Student: The target is a bacteriohemerythrin from Oscillospiraceae: MAFSFTKDLETGNVQIDAEHKQLIAAVNALLEACQQGKGRAQLESAINFLADYTKTHFAHEERLQQSCRYPQYEAHKKWHTDFIAQIQQLRDKFLAQGATLLLVGEVNGKTSLLISHIKSADLALAKYLREHEAK

The starting binder is a nanobody: QVQLQESGGGLVQAGGSLRLSCAASGSIRYVMTSGWYRQAPGKQRELLASIPYFGNTDYADSVKDRFTISRDNAKNTVYLQINSLKPEDTAVYYCNSEILLGSGDSENYWGQGTQVTVSS

Here is the predicted structure of the unmutated complex.
Amino acid sequence: MAFSFTKDLETGNVQIDAEHKQLIAAVNALLEACQQGKGRAQLESAINFLADYTKTHFAHEERLQQSCRYPQYEAHKKWHTDFIAQIQQLRDKFLAQGATLLLVGEVNGKTSLLISHIKSADLALAKYLREHEAK
Amino acid sequence: QVQLQESGGGLVQAGGSLRLSCAASGSIRYVMTSGWYRQAPGKQRELLASIPYFGNTDYADSVKDRFTISRDNAKNTVYLQINSLKPEDTAVYYCNSEILLGSGDSENYWGQGTQVTVSS
């Protein structure tokens, strides 16, 4: 089971789109490691990367939002903070339990939430940035 | 301080092979997307290959069948295997890597380059 960076996820911001692709690739690497029964070090490497890079990516989006005084900044930041906490909890479960069917299900669920966020919030941000560049 | 150091260059006869290394040192959380470039005298620097942390590698058409990029994340090192070398491959080879720092910030760094010279 794999997630794809489809055209409807493209924001048009080169750096943000590249970061979204990297996050999706990280999710797929984690799911593949679980599905193929790879060693614990590979599982931990993938979940640690996902957790660390999510923080970096969200900080970048928040800087863009602040730079343009994006009206939905506080709601967006709240969502980011909550999602990061959920990923940290998921990582803790992986470290304690390894890959289980329940944890694989949680990864799929968190990824669906991330994709929904990209489609709604991040595309809206990209549109807002474009509309406030030219006059 | 983050530094990228290329190595593995040298003089080689046409048809030969070399393995170039780009080792990152410093306060590094991850070596992210990395690329290998080359610059021959009087020419512009060109991208040869790129490798993300996860996902597919990408290659310039001119080297696609002869060069292979790979990585060893435990060593924070990216490699370029360069095979079937021709005199026109003579250049200084550079790596560029996006580095996620221990602080959580990310920046792009260039190495100093390694000379590859292919004799006929």
């Amino acid at each position: 089971m794999a997630f794809s960076f489809t055209k409807d996820l493209e924001t048009g911001n080169v750096q943000i789109d590249a970061e979204h692709k990297q996050l999706i690739a990280a999710v797929n690497a984690l799911l593949e490691a679980c599905q193929q029964g790879k060693g614990r070090a590979q599982l931990e490497s993938a979940i640690n990367f996902l957790a660390d890079y999510t923080k970096t990516h969200f900080a970048h989006e928040e800087r863009l939002q602040q730079s343009c005084r994006y009206p939905q900044y506080e709601a967006h930041k709240k969502w980011h903070t909550d999602f990061i906490a959920q990923i940290q909890q998921l990582r803790d479960k992986f470290l304690a339990q390894g890959a289980t069917l329940l944890l694989v299900g949680e990864v799929n669920g968190k990824t669906s939430l991330l994709i929904s966020h990209i489609k709604s919030a991040d595309l809206a941000l990209a549109k807002y940035l474009r509309e406030h560049e030219a006059k | 301080q983050v530094q990228l150091q290329e190595s593995g260059g040298g003089l080689v006869q046409a048809g030969g092979s070399l393995r170039l290394s780009c080792a990152a040192s410093g306060s590094i959380r991850y070596v992210m997307t990395s690329g290998w470039y080359r610059q021959a005298p009087g020419k512009q620097r060109e991208l040869l290959a790129s490798i993300p942390y996860f996902g597919n590698t990408d290659y310039a058409d001119s080297v696609k069948d002869r060069f292979t990029i790979s990585r060893d994340n435990a060593k924070n090192t990216v490699y370029l295997q360069i095979n079937s070398l021709k005199p026109e491959d003579t250049a200084v080879y550079y790596c560029n890597s996006e580095i996620l720092l221990g602080s959580g910030d990310s920046e792009n760094y260039w190495g100093q380059g390694t000379q590859v010279t292919v004799s006929s």

How does it sit?

Tutor: Every structure and outcome here is a computed prediction, unconfirmed by experiment. Numbering runs sequentially along each chain, without an antibody scheme.

The binder lies against a helical face. In CDR1, its Arg29 and Tyr30 engage target Asp52, while Tyr30 and Met32 meet target Phe49. From CDR2, Tyr53 and Phe54 also reach that ring. In CDR3, Leu100 and the Gly104 backbone contact target Thr56.

Student: The first round shortens that leucine resting on Thr56. If we introduced L100A, should we expect the binder to improve?

Tutor: No, expect a steep decline. The variant has no reliable predicted placement. Alanine is probably too short to cover the surface leucine reaches.

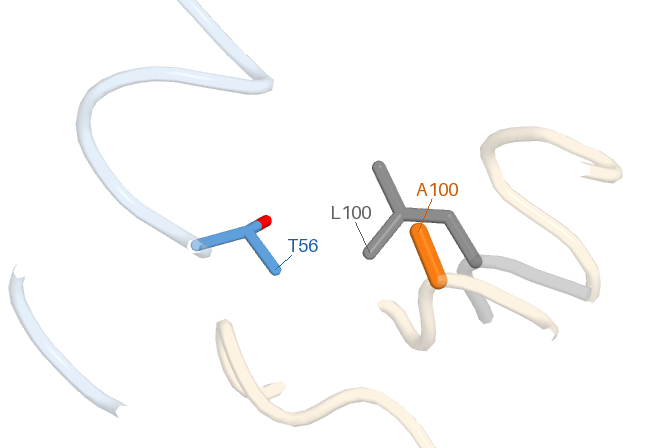
Binder edit L100A beside target Thr56, with the old side chain gray, the new one orange and target residues blue. In every panel, a dashed line is a polar contact in that particular model; the text counts only contacts that most of the models share.

Student: Binder Tyr30 lies against target Phe49 and Asp52, hydrogen-bonding to Asp52 and the backbone of Asn48 and Phe49. Binder Tyr53 leans on Phe49. How does Y30S with Y53I change affinity?

Tutor: It probably lowers it greatly, and no dependable pose emerges. Removing both aromatic rings may leave Phe49 poorly covered, though either edit could be responsible.

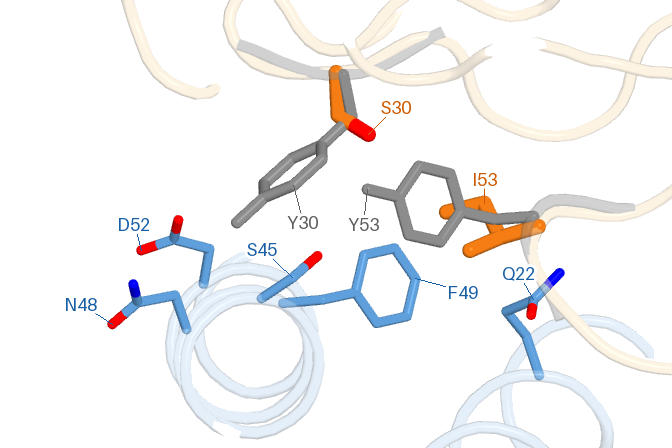
Y30S and Y53I overlaid on the earlier pose, near target Asn48, Phe49 and Asp52.

Student: Binder Pro52, in CDR2, only grazes target Gln22. Is P52T something I'd regret ordering, binding-wise?

Tutor: Probably; predicted binding gets much worse, with no settled pose. So faint a contact doesn't explain that. Threonine, polar and branched near the backbone, might disturb the loop.

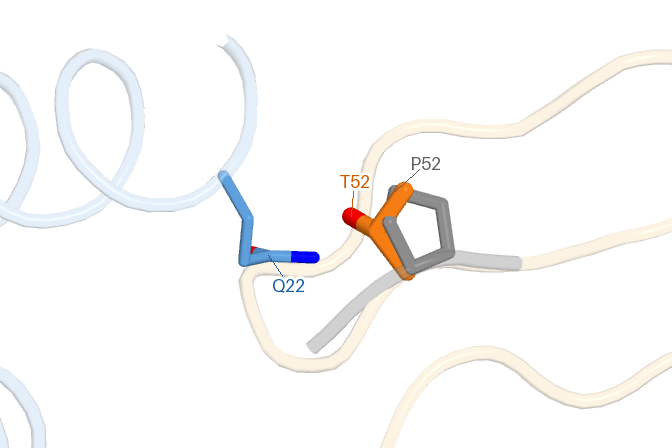
P52T overlaid on the earlier pose, near target Gln22.

Student: Binder Phe54 spreads over target Ala25, Ala26, Ala29, Ala46 and Phe49, while Tyr30 holds Phe49 and Asp52. What's your verdict on Y30I with F54M: help, hindrance or neither?

Tutor: A major hindrance, by prediction, leaving the placement uncertain. Small alanines offer a shallow, greasy surface that plausibly suits a flat ring better than flexible methionine. But isoleucine also gives up tyrosine's hydrogen bonds, so the cause is unresolved.

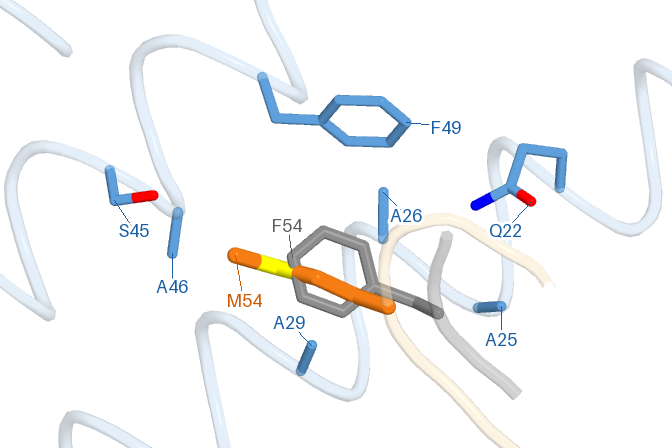
F54M beside target Ala25, Ala26, Ala29, Ala46 and Phe49.

Student: Binder Arg29 rests against target Asp52 in a salt bridge, and binder Asn56, in CDR2, has no lasting target contact. Should we expect R29K with N56E to improve things?

Tutor: Yes, improvement is expected, and both edits enter the running best. Lys29 keeps the salt bridge with less surface contact, while Glu56 finds no steady partner. Positive charge seems sufficient at position 29, but the contacts don't explain the gain.

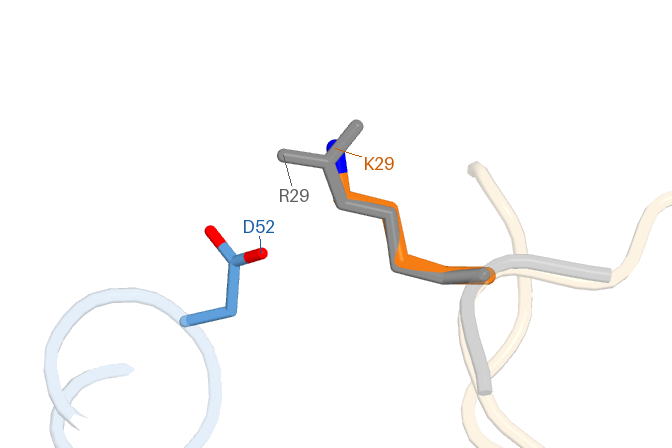
R29K beside target Asp52.

Student: Binder Tyr53 and Phe54 both touch target Phe49, with Phe54 also covering the alanine patch. How does Y53R with F54N change affinity?

Tutor: It probably falls sharply from the running best, and the model cannot place the binder with confidence. Charged and polar groups are likely poor replacements on this nonpolar surface, although their separate effects are unknown.

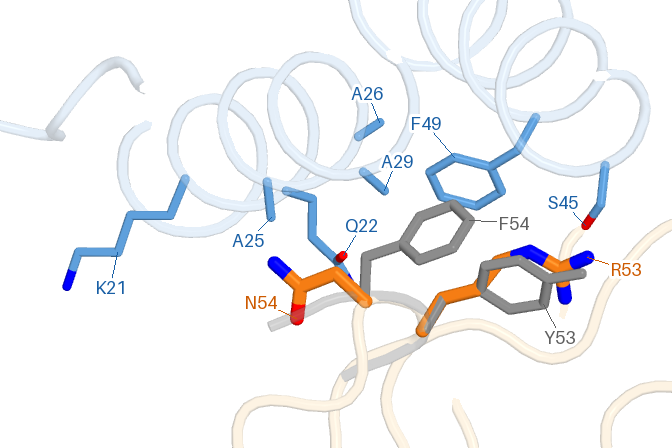
Y53R and F54N overlaid on the earlier pose, near target Ala25, Ala26, Ala29 and Phe49.

Student: Back to binder Leu100, against target Thr56. Would I regret ordering L100R?

Tutor: Probably; modelled binding gets far worse. Arg100 touches and hydrogen-bonds to Thr56 and forms a salt bridge with target Asp52, but binder Tyr30 loses its hydrogen bond to that aspartate. Arginine may be competing for an occupied partner, so new polar contacts need not be a net gain.

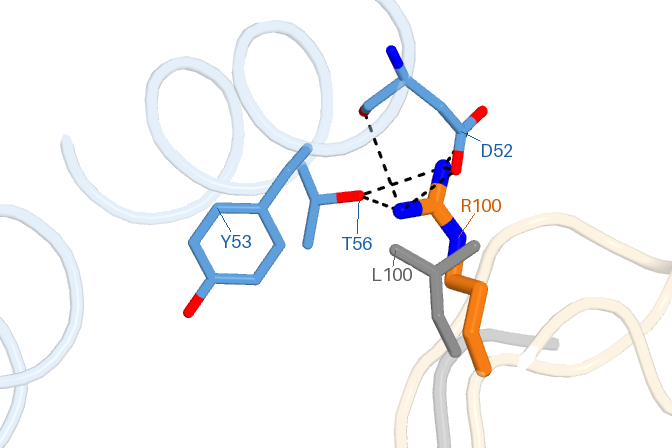
L100R among target Asp52, Tyr53 and Thr56.

Student: In the running best, binder Met32 touches target Gln22, Phe49 and Tyr53. Is M32L a help, a hindrance or neither?

Tutor: A predicted help, and it carries forward. Leu32 keeps contact with both target rings and lets go of Gln22. A compact, less flexible hydrophobic side chain may fit those rings better and lose less freedom on binding.

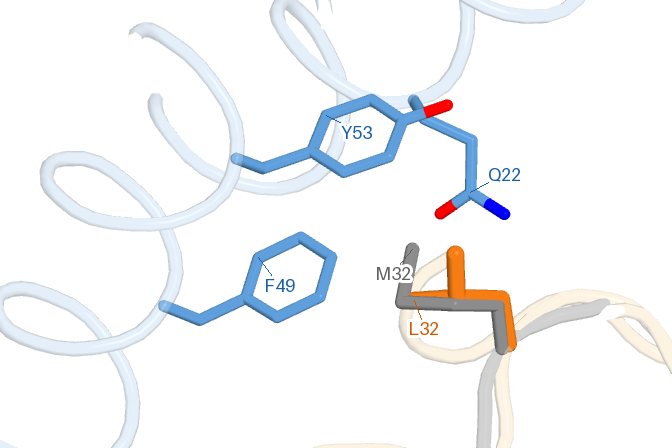
M32L beside target Gln22, Phe49 and Tyr53.

Student: That leucine now sits on target Phe49 and Tyr53, and the binder's own Tyr53 touches Phe49. If we introduced L32H with Y53N, should we expect improvement?

Tutor: No, expect a large decline, with no trustworthy pose. Both edits add polarity around Phe49, which probably prefers nonpolar neighbours. We can't divide the blame.

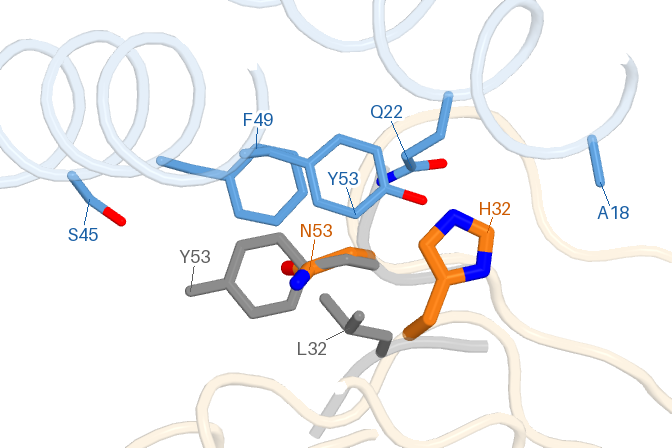
L32H and Y53N near target Gln22, Phe49 and Tyr53.

Student: Binder Tyr30 still touches target Phe49 and hydrogen-bonds to Asp52, while Leu101, in CDR3, makes no consistent contact. How does Y30M with L101N change affinity?

Tutor: It probably lowers it substantially. Met30 keeps Phe49 but loses Asp52, and Asn101 stays unengaged. Binder Pro52 and Tyr53 gain contacts with target Gln22, while Leu100 leaves Thr56. Losing the Asp52 hydrogen bond is a plausible cause, though L101N could also unsettle CDR3.

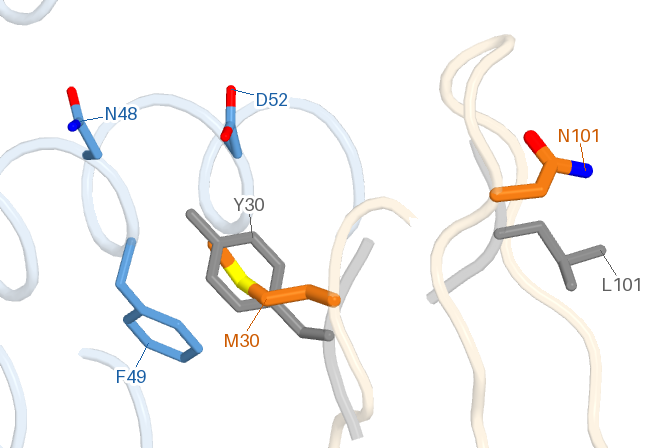
Y30M near target Asn48, Phe49 and Asp52.

Student: Binder Gly55, in CDR2, just brushes target Ala25, and Tyr30 spans Phe49 and Asp52. Is Y30I with G55I an order I'd regret?

Tutor: Probably; computed binding is much worse and the pose is unclear. Isoleucine's side chain cannot hydrogen-bond to Asp52, and replacing glycine with something bulky may strain the loop. Either could account for it.

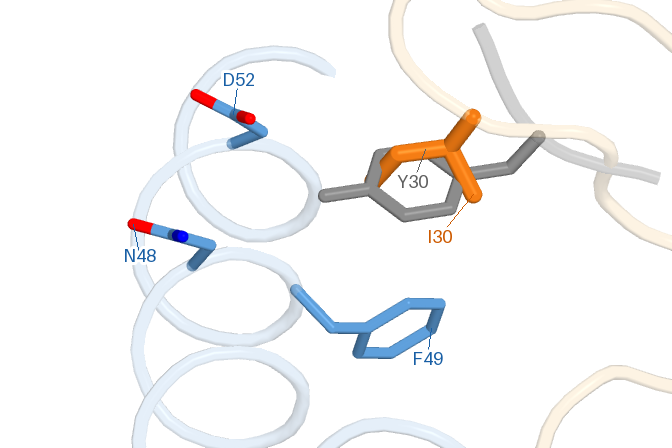
Y30I near target Asn48, Phe49 and Asp52.

Student: Binder Pro52 skims target Gln22, and Leu100 rests on Thr56. What's your verdict on P52L with L100M?

Tutor: A help, according to the prediction, and both join the running best. Leu52 settles against Gln22, and Met100 reaches target Tyr53 as well as Thr56. Binder Tyr53 gains a backbone hydrogen bond to Gln22, while Phe54 loses Ala25. Fuller nonpolar contact at both edges may explain the gain, though neither edit is isolated. Proline itself is evidently dispensable.

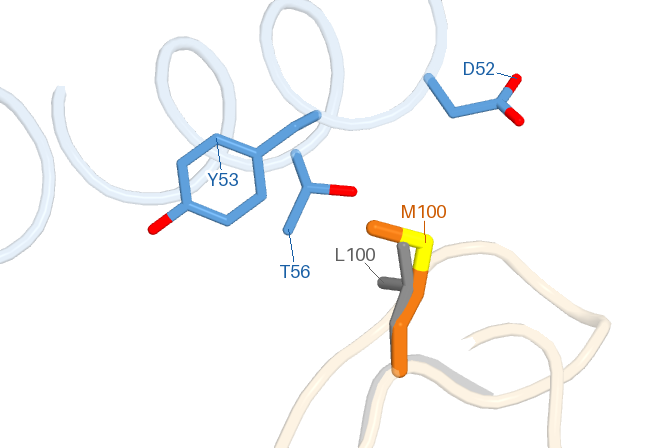
L100M among target Asp52, Tyr53 and Thr56.

Student: Binder Leu52 now lies against target Gln22, and Tyr30 still touches Phe49 and bonds to Asp52. Should we expect Y30F with L52R to improve the binder?

Tutor: No, expect a marked decline. Phe30 touches both partners but lacks the hydroxyl for the hydrogen bond. Arg52 hardly reaches Gln22, and binder Thr33 and Tyr53 lose their hydrogen bonds to it. Lys29 moves against target Asp52, and Phe54 trades Ala46 for Ala25. The missing hydroxyl, the disruption around Gln22, or both could be the cause.

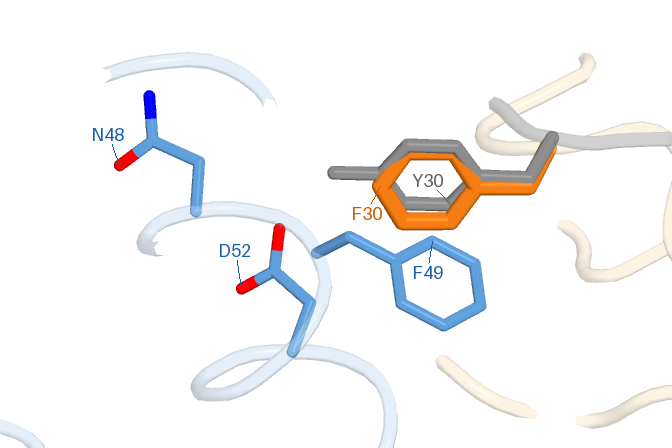
Y30F near target Asn48, Phe49 and Asp52.

Student: Binder Lys29 forms a salt bridge with target Asp52, and Met100 covers target Tyr53 and Thr56. How does K29N with M100N change affinity?

Tutor: It probably lowers it a great deal. Asn29 scarcely meets Asp52, and Asn100 only brushes Thr56. Binder Asp105 gains a salt bridge with target Arg63, which apparently cannot make up for losing both a charge pair and nonpolar coverage.

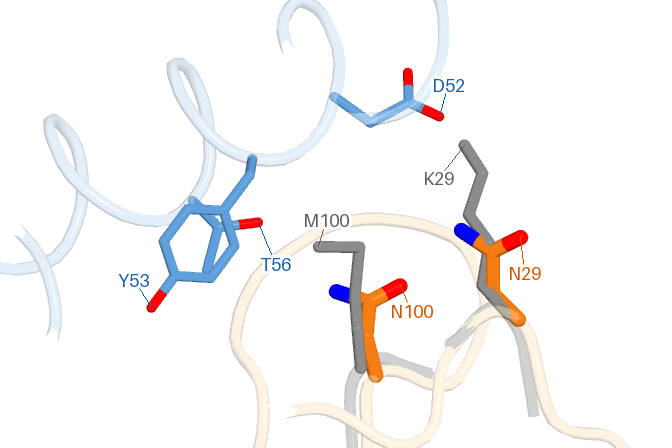
K29N and M100N near target Asp52, Tyr53 and Thr56.

Student: Binder Thr33, in CDR1, hydrogen-bonds to target Gln22. Would I regret ordering T33S?

Tutor: Not really; predicted binding is about the same, and the running best keeps threonine. Ser33 makes the same hydrogen bond, suggesting that the methyl group adds little.

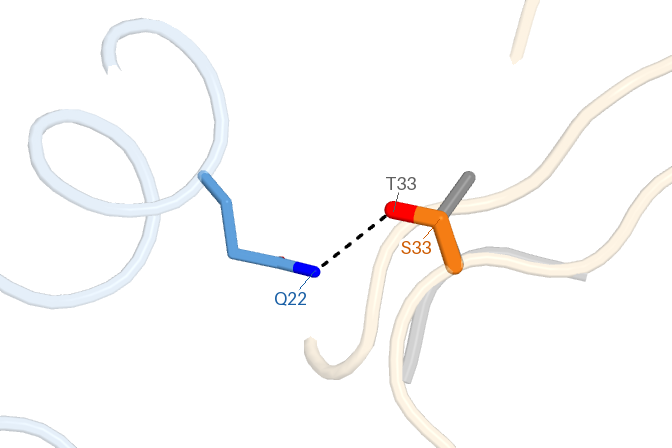
T33S beside target Gln22.

Student: Which design comes out best overall?

Tutor: The one carrying R29K, M32L, P52L, N56E and L100M. It is predicted to bind far better than the start, with a confidently modelled interface.

Its sequence is: QVQLQESGGGLVQAGGSLRLSCAASGSIKYVLTSGWYRQAPGKQRELLASILYFGETDYADSVKDRFTISRDNAKNTVYLQINSLKPEDTAVYYCNSEIMLGSGDSENYWGQGTQVTVSS

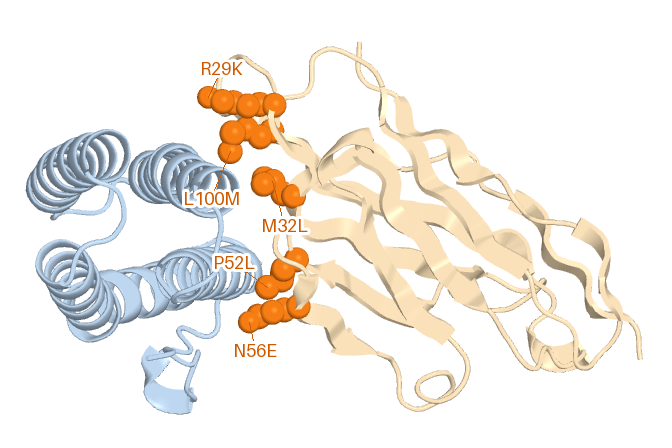
The final complex, with the target pale blue, the binder pale orange and side chains that differ from the start as orange spheres.

Student: So what does this target want from a binder?

Tutor: The predictions favor nonpolar cover around target Phe49, supplied by binder Tyr30, Leu32, Tyr53 and Phe54, with Phe54 extending over the alanine patch. Target Asp52 seems best served by a positive charge at binder position 29 and the Tyr30 hydroxyl. Every design replacing one of those aromatic residues fares much worse, though always with another edit alongside.

At the edges, the predictions favor a long nonpolar side chain at binder position 100, over target Tyr53 and Thr56. Target Gln22 is served by binder Leu52, a small hydroxyl-bearing residue at 33 and the Tyr53 backbone. In CDR3, the Gly104 backbone bonds to target Thr56 and Ser106 to target His60. Binder Glu98 sits near the like-charged target Glu19, a possible weakness that remains untested.

They argue against shrinking position 100 or making it charged, putting threonine at binder position 52, bringing polar side chains onto Phe49 and the alanines, and gaining a salt bridge at the expense of existing contacts.